# Designing a minibinder against PurS

The target is phosphoribosylformylglycinamidine synthase subunit PurS: MATSVQISRETSGAGAKTRPGTLVGVSRVVVDVVLKPEISDPQGQAVLGALGRLGHDSIRSVRQGKHFVLEVDGTPDEAELKQIAETLLANPVIEDVELHLTTD

The starting design is a 75-residue minibinder: SIYKRLIRKNYNWLPEQEELEKELIRAAREAKAAGEISAEEAELEIKDIKAYIKGRMAEGRFYIDHFEKLDAASQ

Here is the predicted structure of the unmutated complex.
Amino acid sequence: MATSVQISRETSGAGAKTRPGTLVGVSRVVVDVVLKPEISDPQGQAVLGALGRLGHDSIRSVRQGKHFVLEVDGTPDEAELKQIAETLLANPVIEDVELHLTTD
Amino acid sequence: SIYKRLIRKNYNWLPEQEELEKELIRAAREAKAAGEISAEEAELEIKDIKAYIKGRMAEGRFYIDHFEKLDAASQ
Repeated sequence: MATSVQISRETSGAGAKTRPGTLVGVSRVVVDVVLKPEISDPQGQAVLGALGRLGHDSIRSVRQGKHFVLEVDGTPDEAELKQIAETLLANPVIEDVELHLTTD
Repeated sequence: SIYKRLIRKNYNWLPEQEELEKELIRAAREAKAAGEISAEEAELEIKDIKAYIKGRMAEGRFYIDHFEKLDAASQ
């Protein structure tokens, strides 16, 4: 267990430093978490029903997912990030994770 | 059936979330003891850990219920 609990002393809450895309020295990694295709999505079904009640009858299906944006110091370790996603971001019994690294 | 296996796997996943919570709380307390964060910071971190894990476990139980209904309908 590394000392990963160390907290930055930057003035967090005040910063508008977060921008779309990559900051200097920080990599942006996107983690998409989606239900496995064989798993029905009851929350998506509820949304579909609501859309019909509101008159949006052209929508034939809805499936929801989770979208995480990670800002990672240095070069991302893909294997480590996948383990983090499967442990803390997803339920791997029912969900798949997809990593997207923006290392242009 | 596929639903019985999904139910079993999700039931086994819930205790893993409890162990993850304990590990995260322990790490926050160790950081406080090491002077890396203040007592107030540790308290807030622990509160946030508990809230996050509670949400994950609630979702897990929701899907267990979902699969139980699907299993019953398939009988």

The site on the target centres on two loop stretches, I39 to D41 and A90 to I94, flanked by helical P42, Q43 and T87 to L89, and by strand residues L35, K66 and F68. Two binder helices face it. Every structure and binding outcome here is computed, and nothing has been measured.

Each step mutates the incumbent, the best design so far, and is judged against it.

## The margins of helix 2

Would A58E with D71Y hurt how this binder sticks to the target? No, the pair is predicted to help. Neither helix 2 position touches the target steadily, before or after, so the contacts do not explain the gain. Both mutations are carried forward.

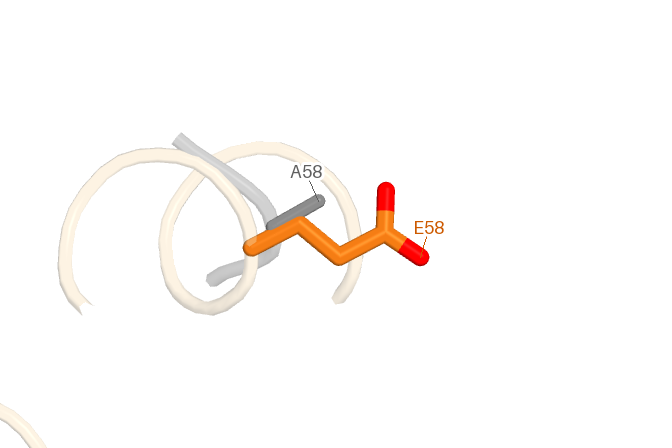
A58E, with no target residue near enough to draw; close-ups show old side chains in gray, new ones in orange and target residues in blue. Dashes in these pictures mark polar contacts in a single prediction; the description keeps to bonds found in a majority of the models.

Do E59K and D65A compromise binding? They are predicted to strengthen it, and both join the incumbent. Binder E59 forms a salt bridge with target K66 but also lies near the like charge of target E95. K59 makes no steady contact, nor does position 65 in either form. Elsewhere, binder L24 now meets target L88, binder Y63 meets target I39, and binder R56 comes near the positive target K66. The added packing may account for the gain, but neither mutation can be credited alone.

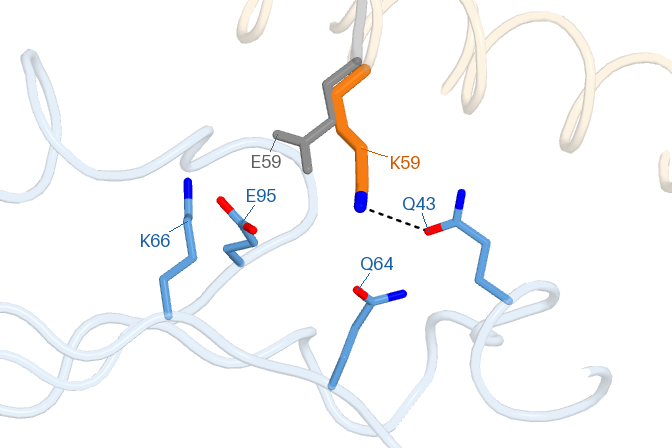
E59K beside target Q43, Q64, K66 and E95.

## Helix 1 and the target's L88 to V93 stretch

Should the W13L, L20H variant be considered a downgrade? Yes, a large one by prediction. The broad ring of binder W13 rests on target N91, whereas the smaller leucine meets target V93 instead. Binder H20 keeps the leucine's contact with target L88 and adds T87. Binder R56 gains a hydrogen bond to the target's L89 backbone, while binder L24 leaves target L88. Losing the tryptophan's surface is a plausible cause, though two changes are mixed here.

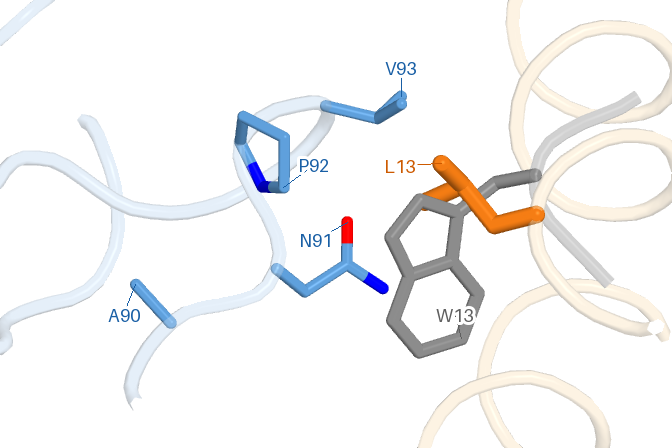
W13L beside target A90, N91, P92 and V93.

Would L20R hurt binding? No real effect is expected, and the incumbent stays. Arginine still lies against target L88 and also reaches T87. Its aliphatic stem can probably stand in for leucine, which suggests that position 20 is tolerant.

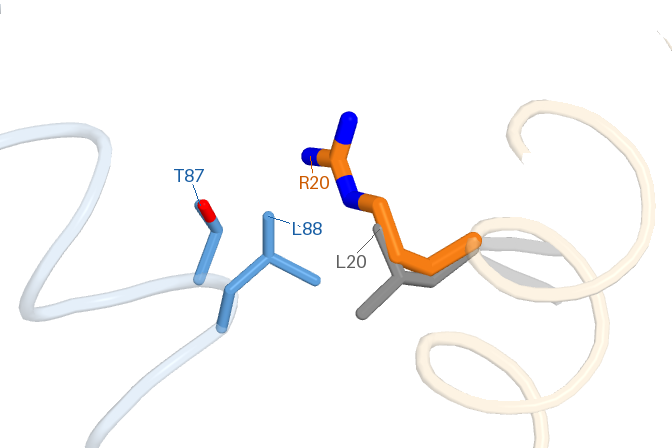
L20R beside target T87 and L88.

## The surface around target I39, P42 and V93

Do K9R and Y63N compromise binding? Yes, severely in the prediction. On helix 1, either basic side chain at position 9 leans on target V93. On helix 2, Y63 spans target I39, P42 and I94 and hydrogen-bonds to the S40 backbone, while the short, polar asparagine keeps only I94. Binder L24 also loses target L88. Uncovering this hydrophobic patch is the likelier cause.

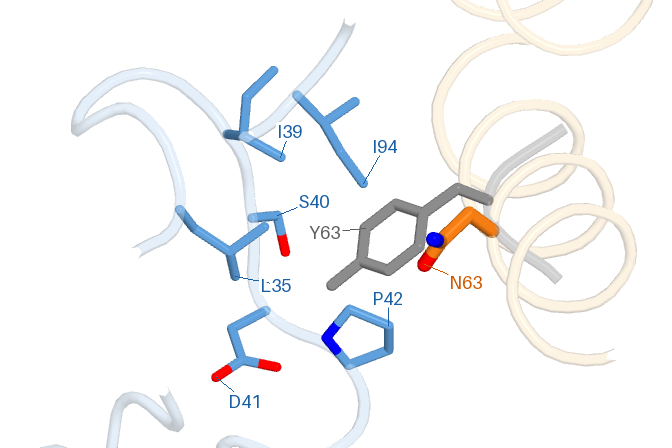
Y63N among target L35, I39, S40, P42 and I94.

Is the N10L variant a downgrade from the incumbent? No, it is a predicted upgrade, and it becomes the new incumbent. Binder N10, on helix 1, hydrogen-bonds to target N91 and touches V93. Leucine gives up the bond and keeps the V93 contact. A hydrocarbon partner for this valine seems worth more than the hydrogen bond, perhaps because a polar group must shed water to sit there.

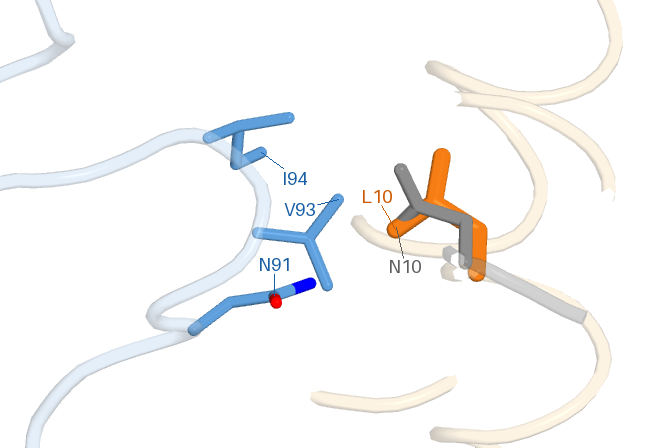
N10L beside target N91, V93 and I94.

Would F62L with H66V hurt the binder's hold? Yes, the pair is predicted to hurt. On helix 2, F62 covers target P42 and Q43, but leucine only grazes P42. Valine at 66 keeps the histidine's contact with P42 and cannot make its hydrogen bond to target S40. New packing between binder Y52 and target L88 does not compensate. Flat rings often stack well on proline, so either loss could matter.

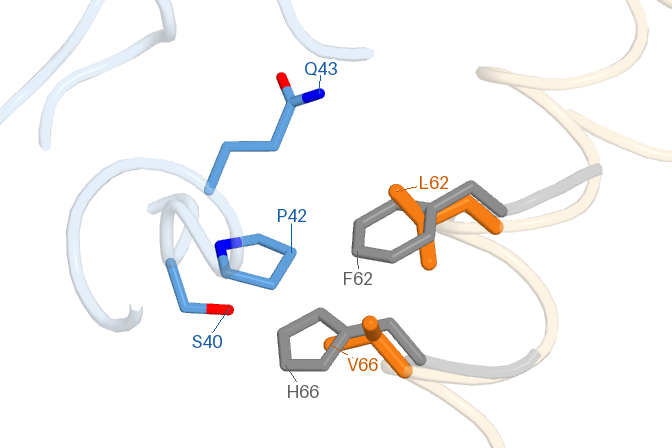
F62L and H66V beside target S40, P42 and Q43.

## Helix 2 and the target's backbone

Do L20H and Y52W compromise binding? No, predicted binding is intact, and the incumbent stays. Binder H20 again touches target T87 and L88. On helix 2, W52 preserves the tyrosine's hydrogen bond to the target's L88 backbone and adds packing on F68 and L89, with no net gain. Since L20H is tolerated here, suspicion for the earlier W13L, L20H result falls more on W13L.

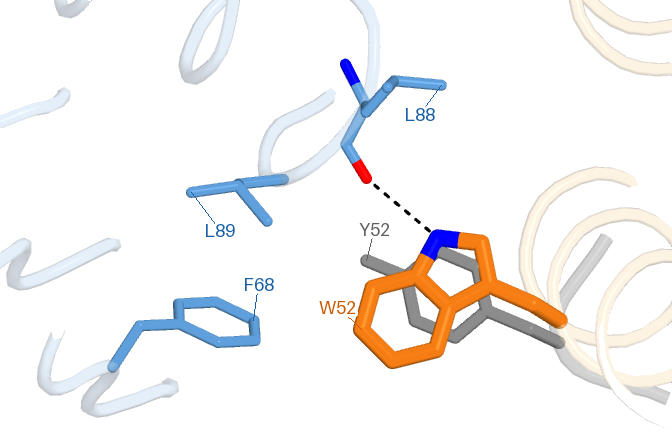
Y52W beside target F68, L88 and L89.

Does the G60R, Y63S variant count as a downgrade? Yes, it is predicted to be far worse. In the incumbent, binder G60 just brushes target N91, and Y63 covers target I39, P42 and I94. The variant cannot be placed reliably on the target, so its contacts are unknown. Arginine may crowd the space that glycine leaves, serine may leave the patch bare, or both.

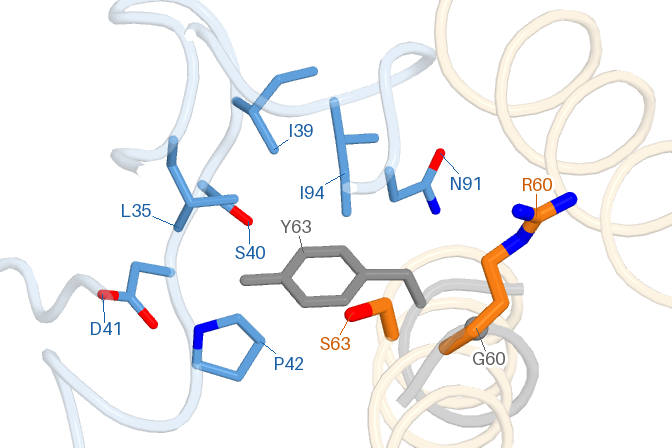
G60R and Y63S with target I39, P42, N91 and I94.

Would Y52M hurt binding? Yes, it is expected to. Methionine cannot donate a side-chain hydrogen bond to the target's L88 backbone and hardly reaches that residue. Binder Y63 also loses its bond to target S40. Tyrosine and tryptophan both offer a ring carrying a donor, which seems to be what position 52 needs.

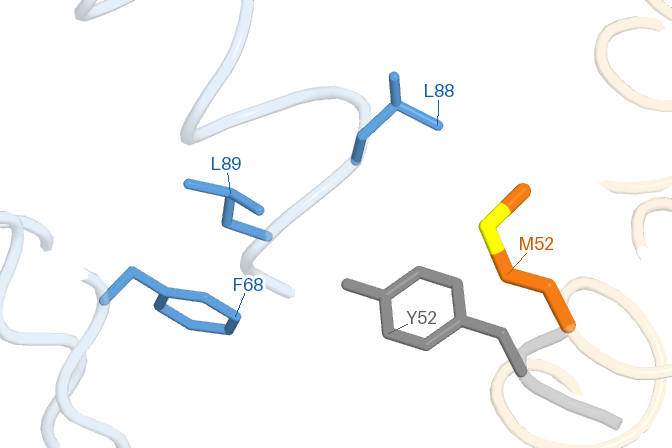
Y52M beside target F68, L88 and L89.

## Target I39 and the surrounding rim

Do L6I and E23N, both on helix 1, compromise binding? Yes, modelled binding is weaker. Binder L6 sits against target I39, while isoleucine, branched closer to the backbone, only skims target I39, V93 and I94. Position 23 loses a faint touch on target A2. The neighbours loosen too: binder Y63 loses target I39 and its S40 bond, and binder F67 loses target I94. The changed shape at position 6 is the likelier cause, though it is not isolated.

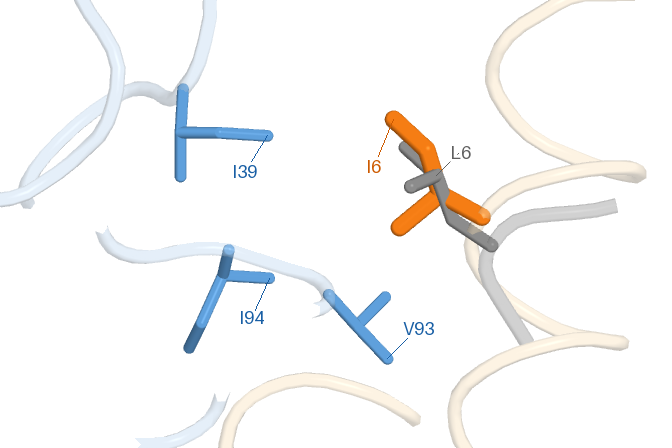
L6I beside target I39, V93 and I94.

Is the N12K, K59E variant a downgrade? No, it is essentially a lateral move in the prediction, and it is not kept. Binder position 12 has no steady contact either way. Binder E59 regains its salt bridge with target K66, along with the nearby like charge of target E95, and these may cancel. Binder Y63 loses target I39 and its S40 bond. This near tie cautions against crediting the earlier gain to E59K alone.

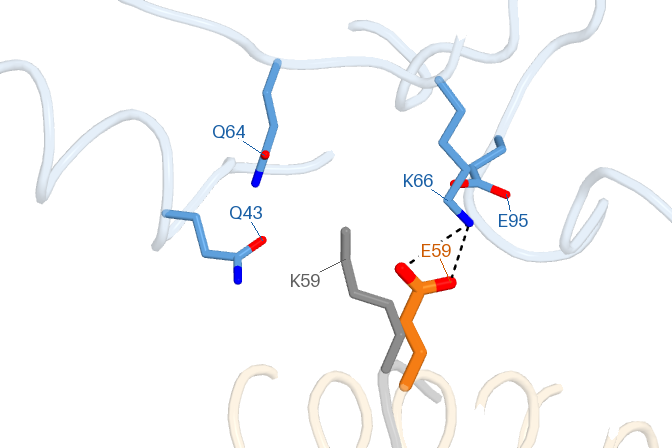
K59E beside target Q43, Q64, K66 and E95.

Would F67A hurt how the binder sticks? Yes, it is predicted to. The helix 2 phenylalanine lies against target I39 and I94, and alanine is too short to reach either. Binder L10 picks up target I94, while binder Y63 loses its bond to target S40. These isoleucines appear to need a large nonpolar partner.

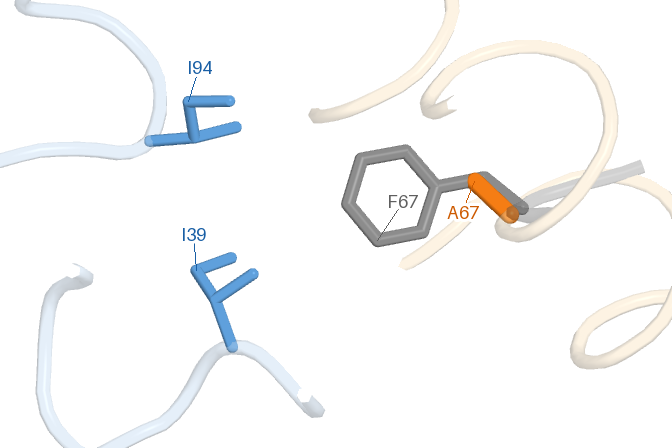
F67A beside target I39 and I94.

Does L70E compromise binding? No, computed binding holds level, and the incumbent stays. Leucine and glutamate alike make only glancing contact with target S40. This outer position on helix 2 probably remains exposed enough to accept a charge.

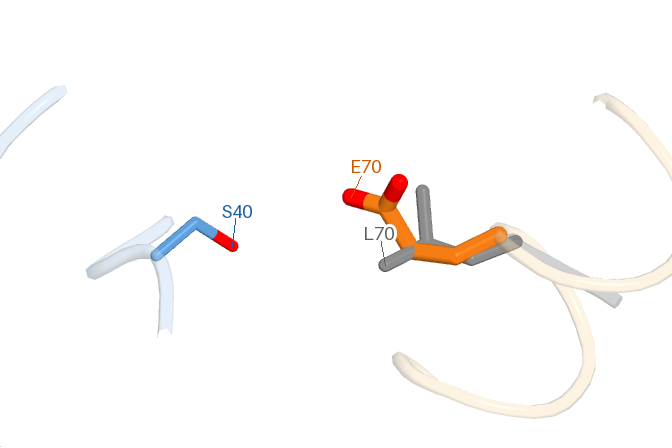
L70E beside target S40.

## Polar and aromatic contacts across both helices

Should the E23Y, R56V variant be considered a downgrade? Yes, the prediction makes it one. Binder R56 packs against target L88 and hydrogen-bonds to the backbone of T87, L88 and A90, where a target helix ends. Arginine suits the free carbonyls at such a helix end, and valine makes no steady contact. Binder Y23 loses only the glutamate's faint touch on target A2. R56V probably causes the drop, even though it removes a like charge near target K66.

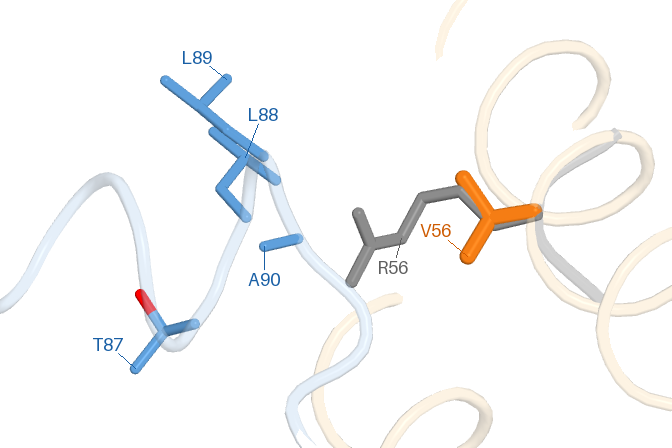
R56V beside target T87, L88, L89 and A90.

Would E23D hurt binding? It likely has no real effect, by prediction, and is not adopted. The shorter acid loses the marginal contact with target A2. That contact evidently matters little, which supports suspecting the partner mutations in both earlier steps involving position 23.

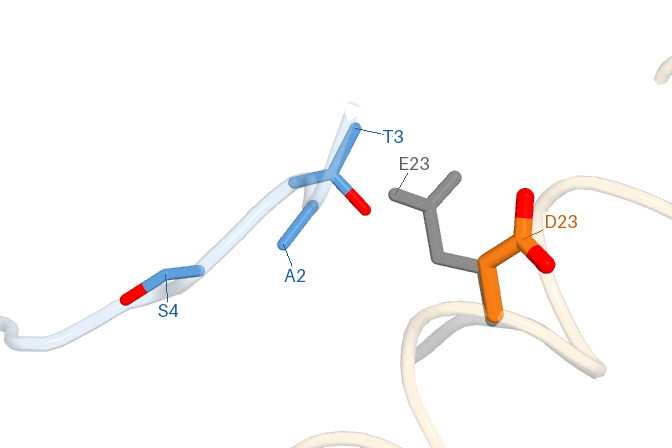
E23D near target A2, T3 and S4.

Does L10R compromise binding? Yes, predicted binding falls sharply. Arginine hydrogen-bonds to target N91 but abandons the leucine's packing on V93, and binder Y63 loses its bond to target S40. Both asparagine and arginine bond to N91, yet both trail leucine. The position appears to favor nonpolar packing and to tolerate a long, charged side chain poorly.

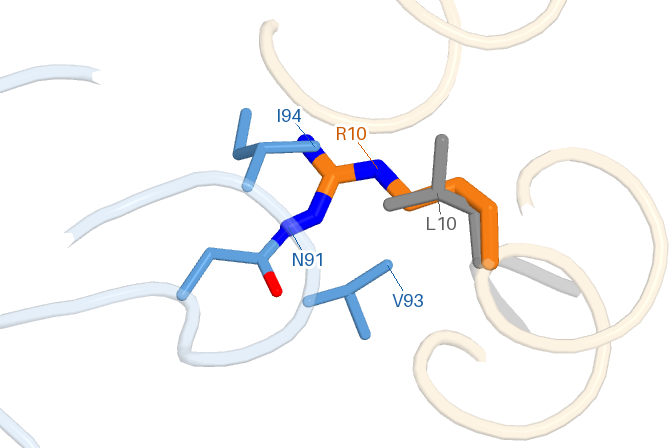
L10R beside target N91, V93 and I94.

Is the K59Q, Y63F variant a downgrade? No, it is predicted to be about level, so the incumbent stays. Binder Q59 gains contact with target I94 and a hydrogen bond to E95. Binder F63 loses the bond to the target's S40 backbone but still covers I39, P42 and I94, and adds L35. Set beside the asparagine and serine variants, this suggests that the ring matters more than its hydroxyl, although Q59 could be masking a cost.

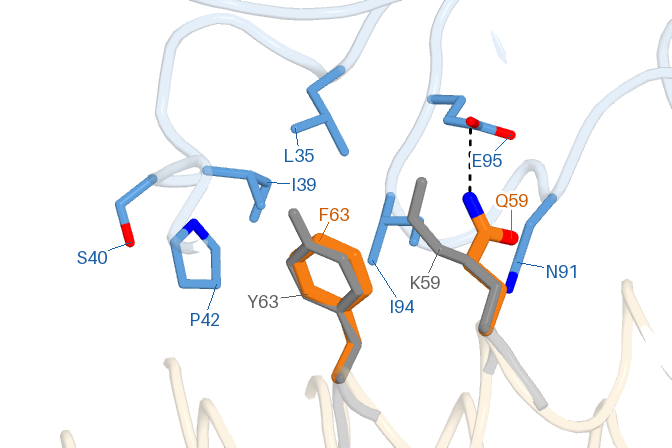
K59Q and Y63F among target L35, I39, S40, P42, I94 and E95.

Would L10N with W13F hurt binding? Yes, the predicted loss is large. Binder N10 restores the hydrogen bond to target N91 and still touches V93, but it reverses an earlier gain. Binder F13 meets target N91 and P92, where tryptophan covers N91 and V93. The smaller ring may add to the loss, though its share cannot be separated.

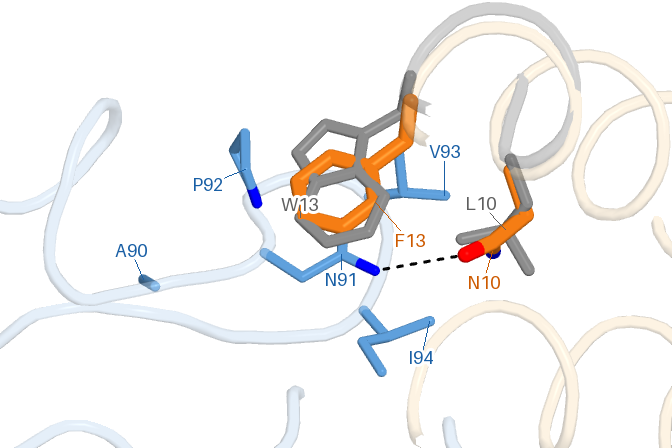
L10N and W13F beside target N91, P92, V93 and I94.

## What PurS wants from a binder

The overall best design carries N10L, A58E, E59K, D65A and D71Y. It is predicted to bind far better than the start, with a confidently modelled interface.

Its sequence is: SIYKRLIRKLYNWLPEQEELEKELIRAAREAKAAGEISAEEAELEIKDIKAYIKGRMEKGRFYIAHFEKLYAASQ

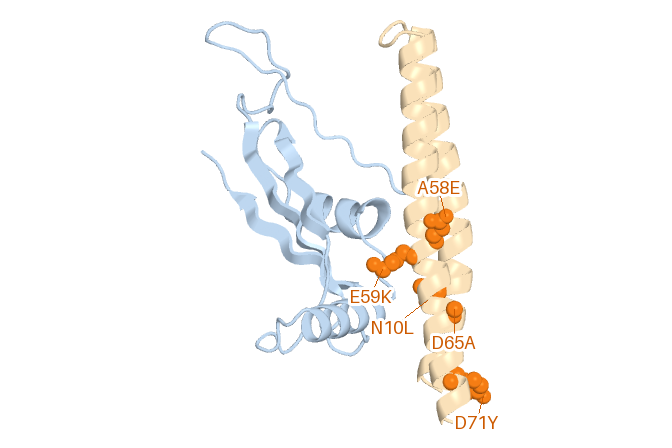
The final complex, with the target in pale blue, the binder in pale orange and side chains that differ from the start as orange spheres.

The predictions favor close nonpolar cover of target I39, P42, V93 and I94. On the binder, that means leucine at 10, an aromatic ring at 63 and phenylalanine at 67. Paired mutations also support keeping L6, W13, F62 and H66, with less certainty about each.

Around target L88, the predictions favor hydrogen bonds to the backbone, from tyrosine or probably tryptophan at binder position 52 and from arginine at 56. Binder positions 20, 23, 59 and 70 appear more forgiving.

The changes to avoid are shrinking the aromatic side chains, removing those backbone donors and putting a polar or charged residue at position 10. A hydrogen bond to target N91 is a poor predicted trade for leucine against V93.